The target was ZMO1353, a UPF0303 family protein from Zymomonas mobilis subsp. mobilis. Its site was a largely helical surface that mixed hydrophobic side chains with glutamines and lysines, and the binder was a nanobody. All structures and binding outcomes here were computed, and none was measured in an experiment.

Target sequence: MGNLQQLALDADIAAVKQQEKLLRLPEFNEDIAWQLGSYIRQIAVQKNYPIAITVARFNQPLFYCAMPNSSPDNKNWLRRKAATVAHYYTSSYAVGLKLKKKGVTTLSGYGLDDKDYATHGGAFPITVEKAGIVGYIAVSGLDQRDDHALVVQALAVHLGLPAEKTALEYLTQDSLGKARLDETIV

Starting nanobody: DVQLVESGGGLVQPGGSLRLSCAASGFTISDYYMGWFRQAPGKEREFIGAIFPKSDFTFYAISEKGRFTISRDNSKNTLYLQMNSLRPEDTAVYYCAKDKDNNLPALRGFDYWGQGTLVTVSS

Folding the sequences together gives this model.
Amino acid sequence: MGNLQQLALDADIAAVKQQEKLLRLPEFNEDIAWQLGSYIRQIAVQKNYPIAITVARFNQPLFYCAMPNSSPDNKNWLRRKAATVAHYYTSSYAVGLKLKKKGVTTLSGYGLDDKDYATHGGAFPITVEKAGIVGYIAVSGLDQRDDHALVVQALAVHLGLPAEKTALEYLTQDSLGKARLDETIV
Amino acid sequence: DVQLVESGGGLVQPGGSLRLSCAASGFTISDYYMGWFRQAPGKEREFIGAIFPKSDFTFYAISEKGRFTISRDNSKNTLYLQMNSLRPEDTAVYYCAKDKDNNLPALRGFDYWGQGTLVTVSS
Repeated sequence: MGNLQQLALDADIAAVKQQEKLLRLPEFNEDIAWQLGSYIRQIAVQKNYPIAITVARFNQPLFYCAMPNSSPDNKNWLRRKAATVAHYYTSSYAVGLKLKKKGVTTLSGYGLDDKDYATHGGAFPITVEKAGIVGYIAVSGLDQRDDHALVVQALAVHLGLPAEKTALEYLTQDSLGKARLDETIV
Repeated sequence: DVQLVESGGGLVQPGGSLRLSCAASGFTISDYYMGWFRQAPGKEREFIGAIFPKSDFTFYAISEKGRFTISRDNSKNTLYLQMNSLRPEDTAVYYCAKDKDNNLPALRGFDYWGQGTLVTVSS
């Protein structure tokens, strides 16, 4: 039981490293932020996702959208996930995976309060070739793995990359037996 | 008995325009994500853009912004790709594709493809 959870954890750790290598934009501006946010919003319309969506430079919001049945708590989640991206220059899911591998759940041991930082999936760095990490794209309102997968897909589609190059593996009983990663609505 | 048949390819001069068609049978195209891809000789298949089910919302890969337009005619069960300002680097086989189940992004993939239509842009 614990070995299957550890294998699933390691698979996601490897996948997020690949995502960060591949999901690099040649440019980022207000129109691109609109395109990324609007793509996610249209998925949310089709699937009835109660999410909040943001795309931003670190000091300048460029896109914000709240779907029906989302809440002000989602805005707080977006802020805390984005703070983690801004601090570590990696996705909030990647930080959470590293903590989970160490057997801890928060950054408090590193001097960063939970009220300001969330290590749950859903925020991903916007990295621009030759300029580095300049902002983030973030979603709150699904389980953390799906929040993360949604922002990753938006970036991959924008770049014209095949979805399978950056997708997280979705474990099913038919393919990998009985293991699933824990899912938390965030 | 799902089929996707692309047509409308051919030789076109740089700066020209071309409209590709994808006739679908065995399913209703407005119920699925429908997309266009292309493959230049010796290169991997490249995503161009797609149209959402039951919506006119379209999205495009960054390399194609402003030059290509995807549309759908539900009465003819046909997907279109309007290509403008064509360049020699647009030379490729163009494919339309159907998304299987409108899954969550982590499971999503286009799983049924047409045979393709060749577009040649001479320099």

Residues were numbered sequentially along each chain, not by an antibody scheme. At the start, the binder's CDR2 loop laid Phe52, Phe57 and Phe59 around target Tyr39, with further contacts from CDR3 and the framework. Each mutant was made from the running best, initially this design, and compared with it.

## Positions 55 and 105

The first mutant had asparagine in place of Ser55, which hydrogen-bonded to target Gln42, and phenylalanine in place of Pro105, which rested on target Gln153. With these edits, the binder was predicted to bind less avidly, and neither was kept.

Asn55 preserved the hydrogen bond and Phe105 met target Val157, Leu161 and Pro162, but the salt bridge from binder Glu44 to target Lys165 disappeared. That loss may have outweighed the new hydrophobic contact, though neither edit could be singled out.

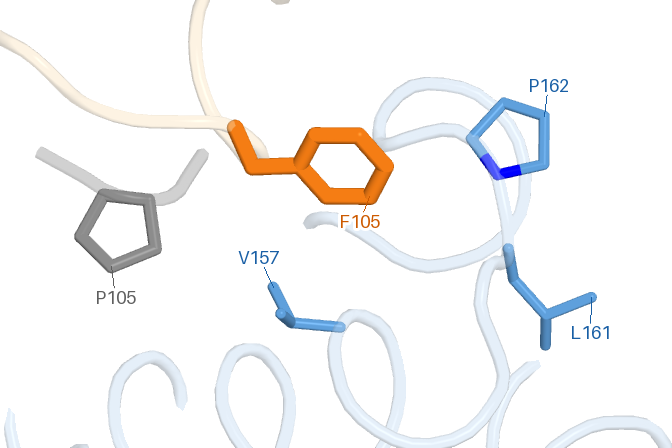
Phenylalanine (orange) in place of Pro105 (gray, overlaid from the old binder), with target Val157, Leu161 and Pro162 (blue). In every panel, a dashed line is a polar contact in that particular model; the text counts only contacts that most of the models share.

## Position 33

In CDR1, phenylalanine went in place of Tyr33, which grazed target Ile43. This variant was expected to bind more tightly than the running best, and it took over that role.

Phe33 still only grazed Ile43, and binder Phe47 lost touch with target Val157, so the contacts did not explain the gain. Possibly a ring without a polar hydroxyl sat more comfortably near the hydrophobic isoleucine.

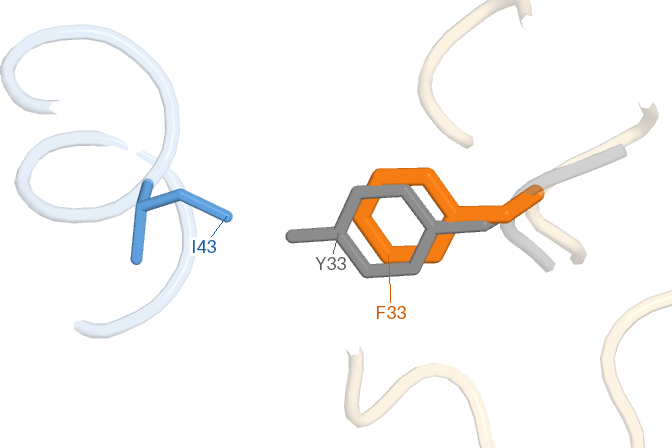
Phenylalanine in place of Tyr33, beside target Ile43.

## Position 102

Next came glycine in place of Asn102, a CDR3 residue with a backbone hydrogen bond to target Lys47. Predicted binding held, and the edit was not adopted.

Gly102 made no lasting contact, while binder Leu104 settled against target Ile43 and Gln46. The neighbor may have made up for the lost bond.

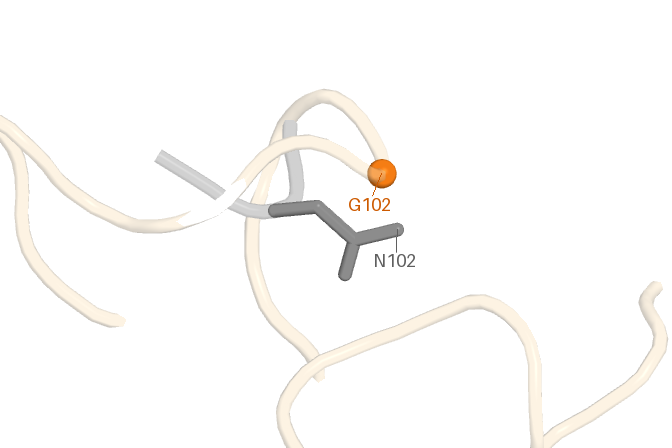
Glycine in place of Asn102, with no target residue near enough to draw.

## Position 106

This mutant carried glycine in place of Ala106, which brushed target Gln153 and Ala163. With glycine, the binder was predicted to bind just as before, so alanine stayed.

Gly106 formed a backbone hydrogen bond to target Gln153, while that between binder Pro53 and target Gln46 was lost. Gains and losses plausibly cancelled.

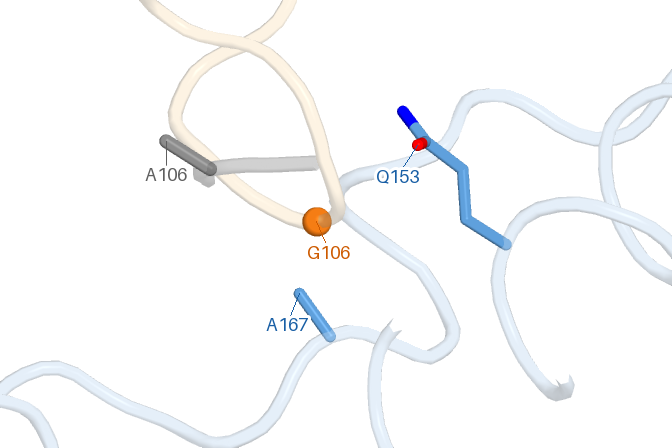
Glycine in place of Ala106, with target Gln153 and Ala167.

## Position 33 again

Valine was put in place of Phe33, the ring that skimmed target Ile43. The valine variant was predicted, with some doubt, to bind less tightly than the running best, and Phe33 remained.

Val33 leaned on target Gln46 and the binder shifted, losing the contacts of its Phe52 and Pro53 with that glutamine and of its Phe57 with target Tyr39. A bulky ring here may have propped up CDR2 in a way that a short, branched side chain could not.

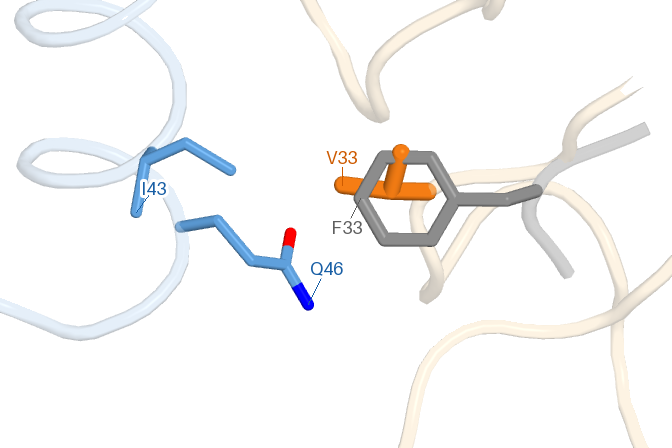
Valine in place of Phe33, with target Ile43 and Gln46.

## Position 107

Alanine went in place of Leu107, which made only glancing contact with target Glu164. Computed binding was about level, and the running best stood.

Ala107 sat against target Gln153, and binder Arg45 gained a salt bridge to target Glu164. However, CDR2 gave up contacts with target Tyr39, Gln42 and Gln46, which suggested a trade between parts of the interface.

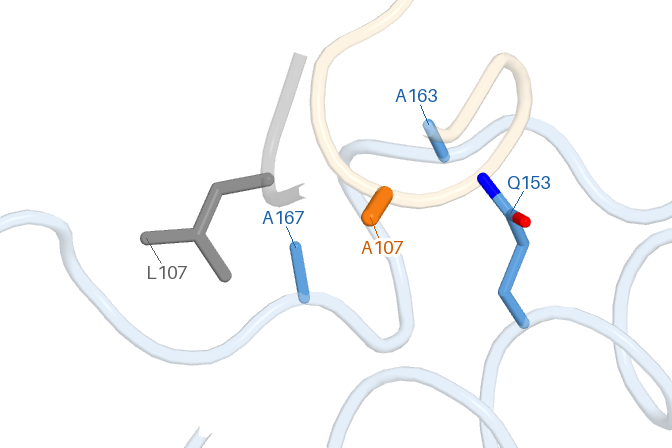
Alanine in place of Leu107, old binder overlaid, with target Gln153, Ala163 and Ala167.

## Position 109

The next edit was serine in place of Gly109, which had no persistent contact with the target. With serine, the binder was predicted to bind less avidly, and the edit was dropped.

Ser109 did not engage the target either, and binder Ser55 lost its hydrogen bond to target Gln42 as packing grew elsewhere. Glycine allows backbone angles that other residues resist, so the cost may have come through the shape of CDR3.

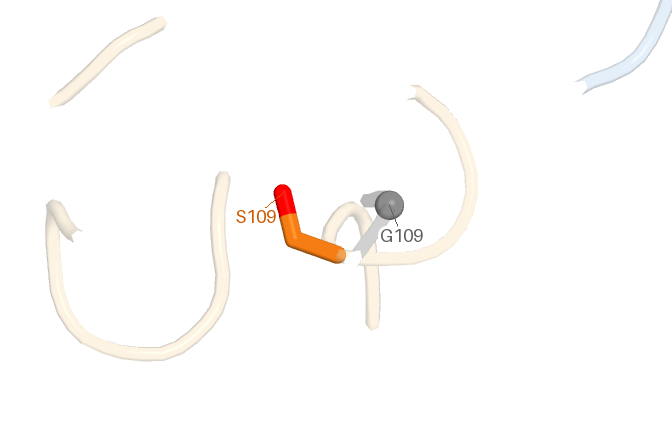
Serine in place of Gly109, old binder overlaid, with no target residue in drawing range.

## Position 53

In CDR2, isoleucine stood in place of Pro53, whose backbone hydrogen-bonded to target Gln46. This variant was expected to bind less tightly than the running best and was set aside.

Ile53 found no stable partner. The binder moved, parting its Phe52 from target Gln46 and its Phe57 from target Tyr39. Proline restricts the backbone, and it had likely held these aromatic neighbors in position.

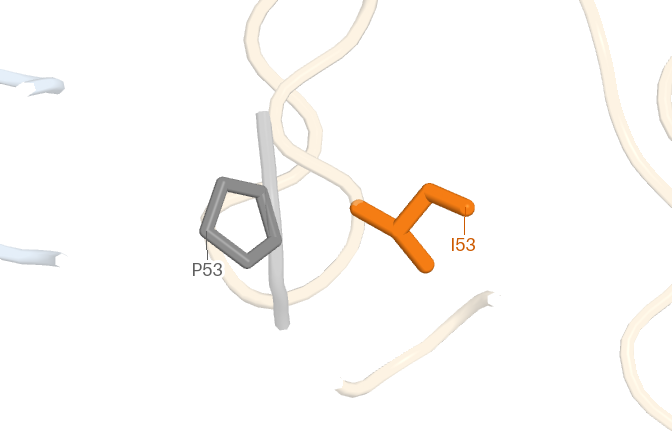
Isoleucine in place of Pro53, old binder overlaid, with no target residue close enough to show.

## Position 57

Histidine was tried in place of Phe57, which lay against target Ser38, Tyr39 and Gln42. Predicted binding worsened sharply, and phenylalanine was retained.

The mutant could not be placed reliably on the target, so no new contacts could be read. Histidine is smaller and more polar than phenylalanine, and probably made a poor cover for this stretch of helix.

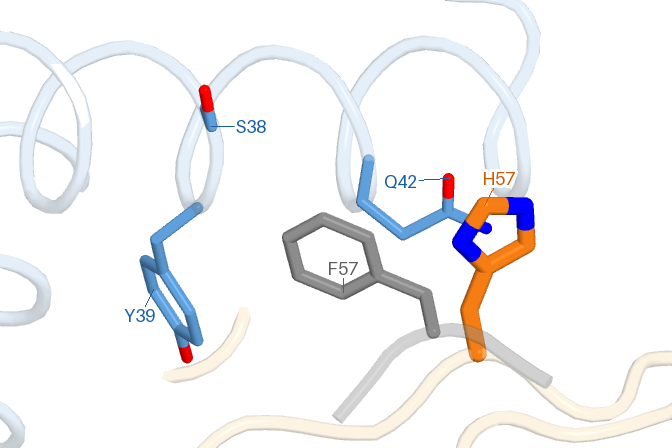
Histidine in place of Phe57, with target Ser38, Tyr39 and Gln42.

## Position 105 alone

Phenylalanine in place of Pro105 now came by itself, at a point when the proline only brushed target Gln153. With this edit, the binder was predicted to bind much as before, and it was not carried forward.

Phe105 reached target Tyr49, Asp146, Ala149, Leu150 and Tyr170, and made a backbone hydrogen bond to target Gln153. Loss of the bond from binder Ser55 to target Gln42 may have offset this broader contact. The first mutant's setback therefore seemed due to Asn55 or the pairing, although the background also differed at binder position 33.

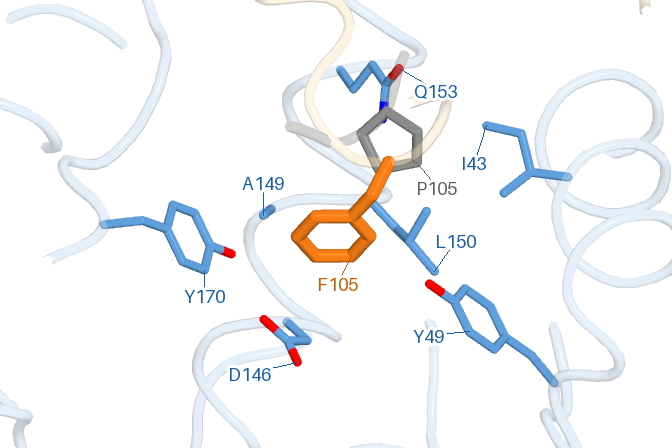
Phenylalanine in place of Pro105, with target Ile43, Tyr49, Asp146, Ala149, Leu150, Gln153 and Tyr170.

## Position 103

Glycine went in place of Asn103, which scarcely reached target Lys47. The glycine variant was expected to bind about as well as the running best, which stayed unchanged.

Gly103 skimmed target Gln46 in a shifted pose. Binder Ile62 left target Pro26 and His158, while binder Ser63 hydrogen-bonded to target Gln35, apparently an even exchange.

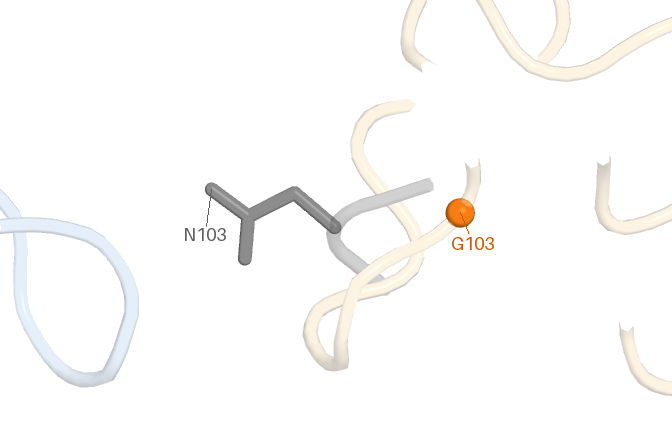
Glycine in place of Asn103, old binder overlaid, with no target residue near enough to appear.

## Position 105 again

This mutant had threonine in place of Pro105, the residue lightly touching target Gln153. Modelled binding held, and proline stayed.

Thr105 made a backbone hydrogen bond to that glutamine, and binder Ser55 again lost its bond to target Gln42. With proline, phenylalanine and threonine faring alike, the position appeared tolerant of very different side chains.

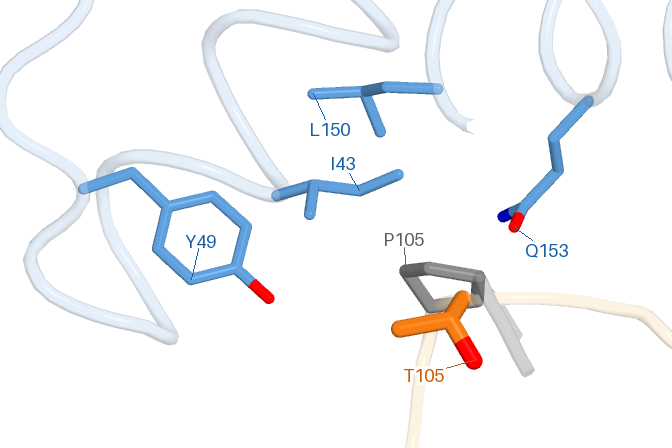
Threonine in place of Pro105, with target Ile43, Tyr49, Leu150 and Gln153.

## Positions 104 and 107

Tyrosine in place of Leu104 came together with alanine in place of Leu107. Leu104 had a backbone hydrogen bond to target Gln153, and Leu107 grazed target Glu164. With both edits, the binder was predicted to bind slightly more avidly, and it became the running best.

Tyr104 lay against target Ile43 and Lys47, and Ala107 against target Tyr170. A tyrosine ring can cover both an isoleucine and the hydrocarbon stem of a lysine. Since Ala107 alone had made little difference, the gain likely needed Tyr104, by itself or in combination.

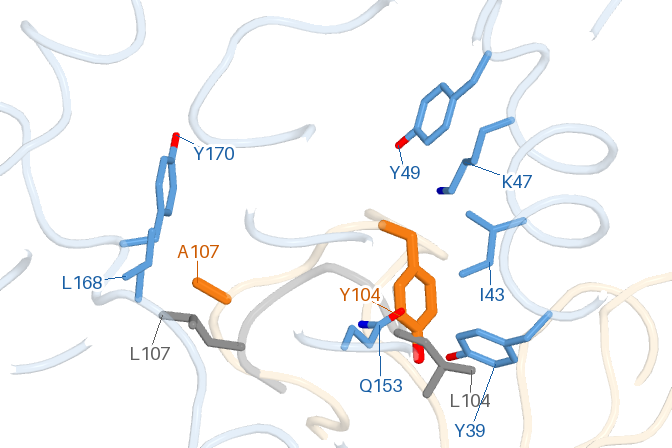
Tyrosine in place of Leu104 and alanine in place of Leu107, with target residues including Ile43, Lys47, Gln153 and Tyr170.

## Position 54

Asparagine was put in place of Lys54, a CDR2 residue with no consistent target contact. This variant was expected to bind more tightly than the running best, and replaced it.

Asn54 also lacked a steady partner, and binder Pro105 lost contact with target Tyr49 and Leu150, so the contacts offered no explanation. Removing a positive charge or easing the CDR2 turn may have helped indirectly.

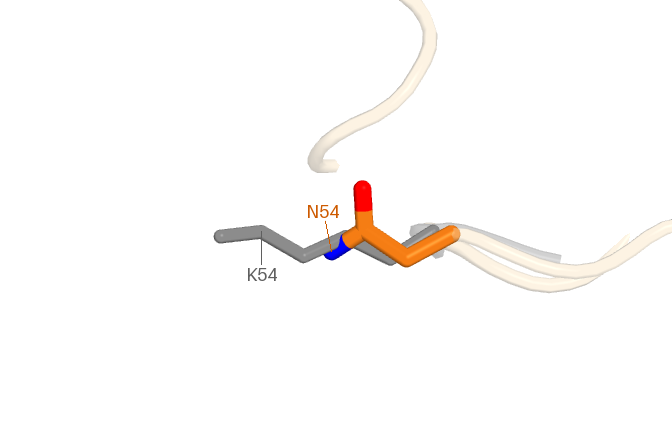
Asparagine in place of Lys54, with no target residue close enough to draw.

## Position 107 again

Leucine returned in place of Ala107, which by now had no regular contact with the target. Predicted binding probably worsened, and alanine was kept.

Leu107 pressed against target Gln153, Val157 and Ala163, but binder Tyr104 came away from target Ile43. Leucine and alanine had been about equivalent earlier, so the larger side chain may have become a burden only once the loop had to accommodate the tyrosine.

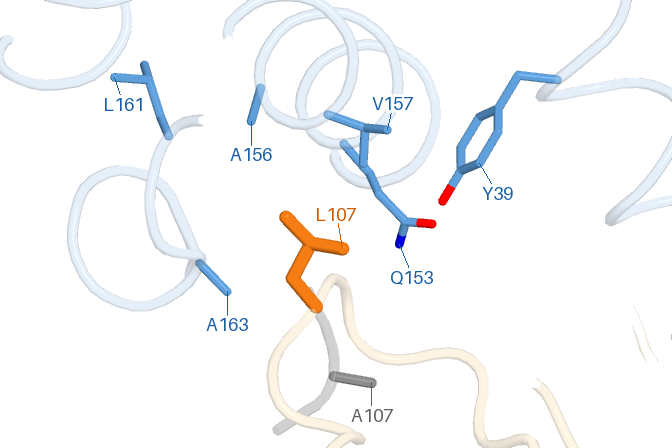
Leucine in place of Ala107, old binder overlaid, with target residues including Gln153, Val157 and Ala163.

## The resulting design

The overall best carried phenylalanine in place of Tyr33, asparagine in place of Lys54, tyrosine in place of Leu104 and alanine in place of Leu107. It was predicted to bind far better than the starting nanobody, with moderate confidence in the modelled interface.

Final nanobody: DVQLVESGGGLVQPGGSLRLSCAASGFTISDYFMGWFRQAPGKEREFIGAIFPNSDFTFYAISEKGRFTISRDNSKNTLYLQMNSLRPEDTAVYYCAKDKDNNYPAARGFDYWGQGTLVTVSS

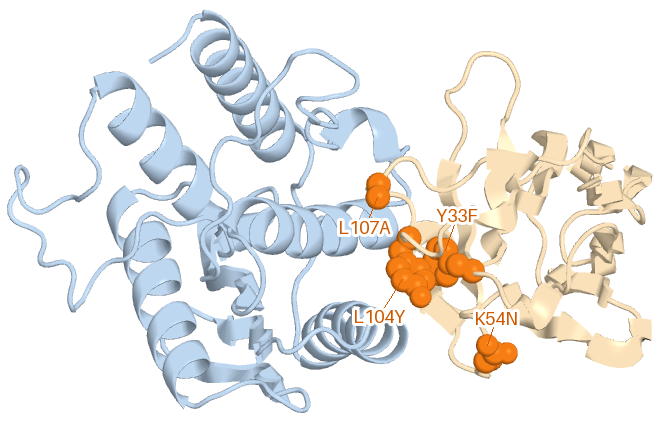
The whole final complex, with the target pale blue, the binder pale orange and the side chains that differ from the start as orange spheres.

## What the target wanted

The predictions favored an aromatic CDR2 face, with binder Phe52, Phe57 and Phe59 gathered around target Tyr39. Beside them, the binder's rigid Pro53 and small, polar Ser55 hydrogen-bonded to target Gln46 and Gln42, respectively. The unedited framework supplied another patch, where hydrophobic Phe47 and Ile62 met target Val157, His158 and Gly160, and acidic Glu44 paired with target Lys165.

Around this core, they favored phenylalanine at binder position 33, asparagine over lysine at 54 and, slightly, tyrosine at 104 together with a small alanine at 107. Single edits at binder positions 102, 103, 105 and 106 changed little, even when they added contacts. Above all, the predictions disfavored histidine at binder position 57. They also went against isoleucine at 53, serine at 109 and the pairing of Asn55 with Phe105, and probably against valine at 33 and leucine at 107 alongside Tyr104.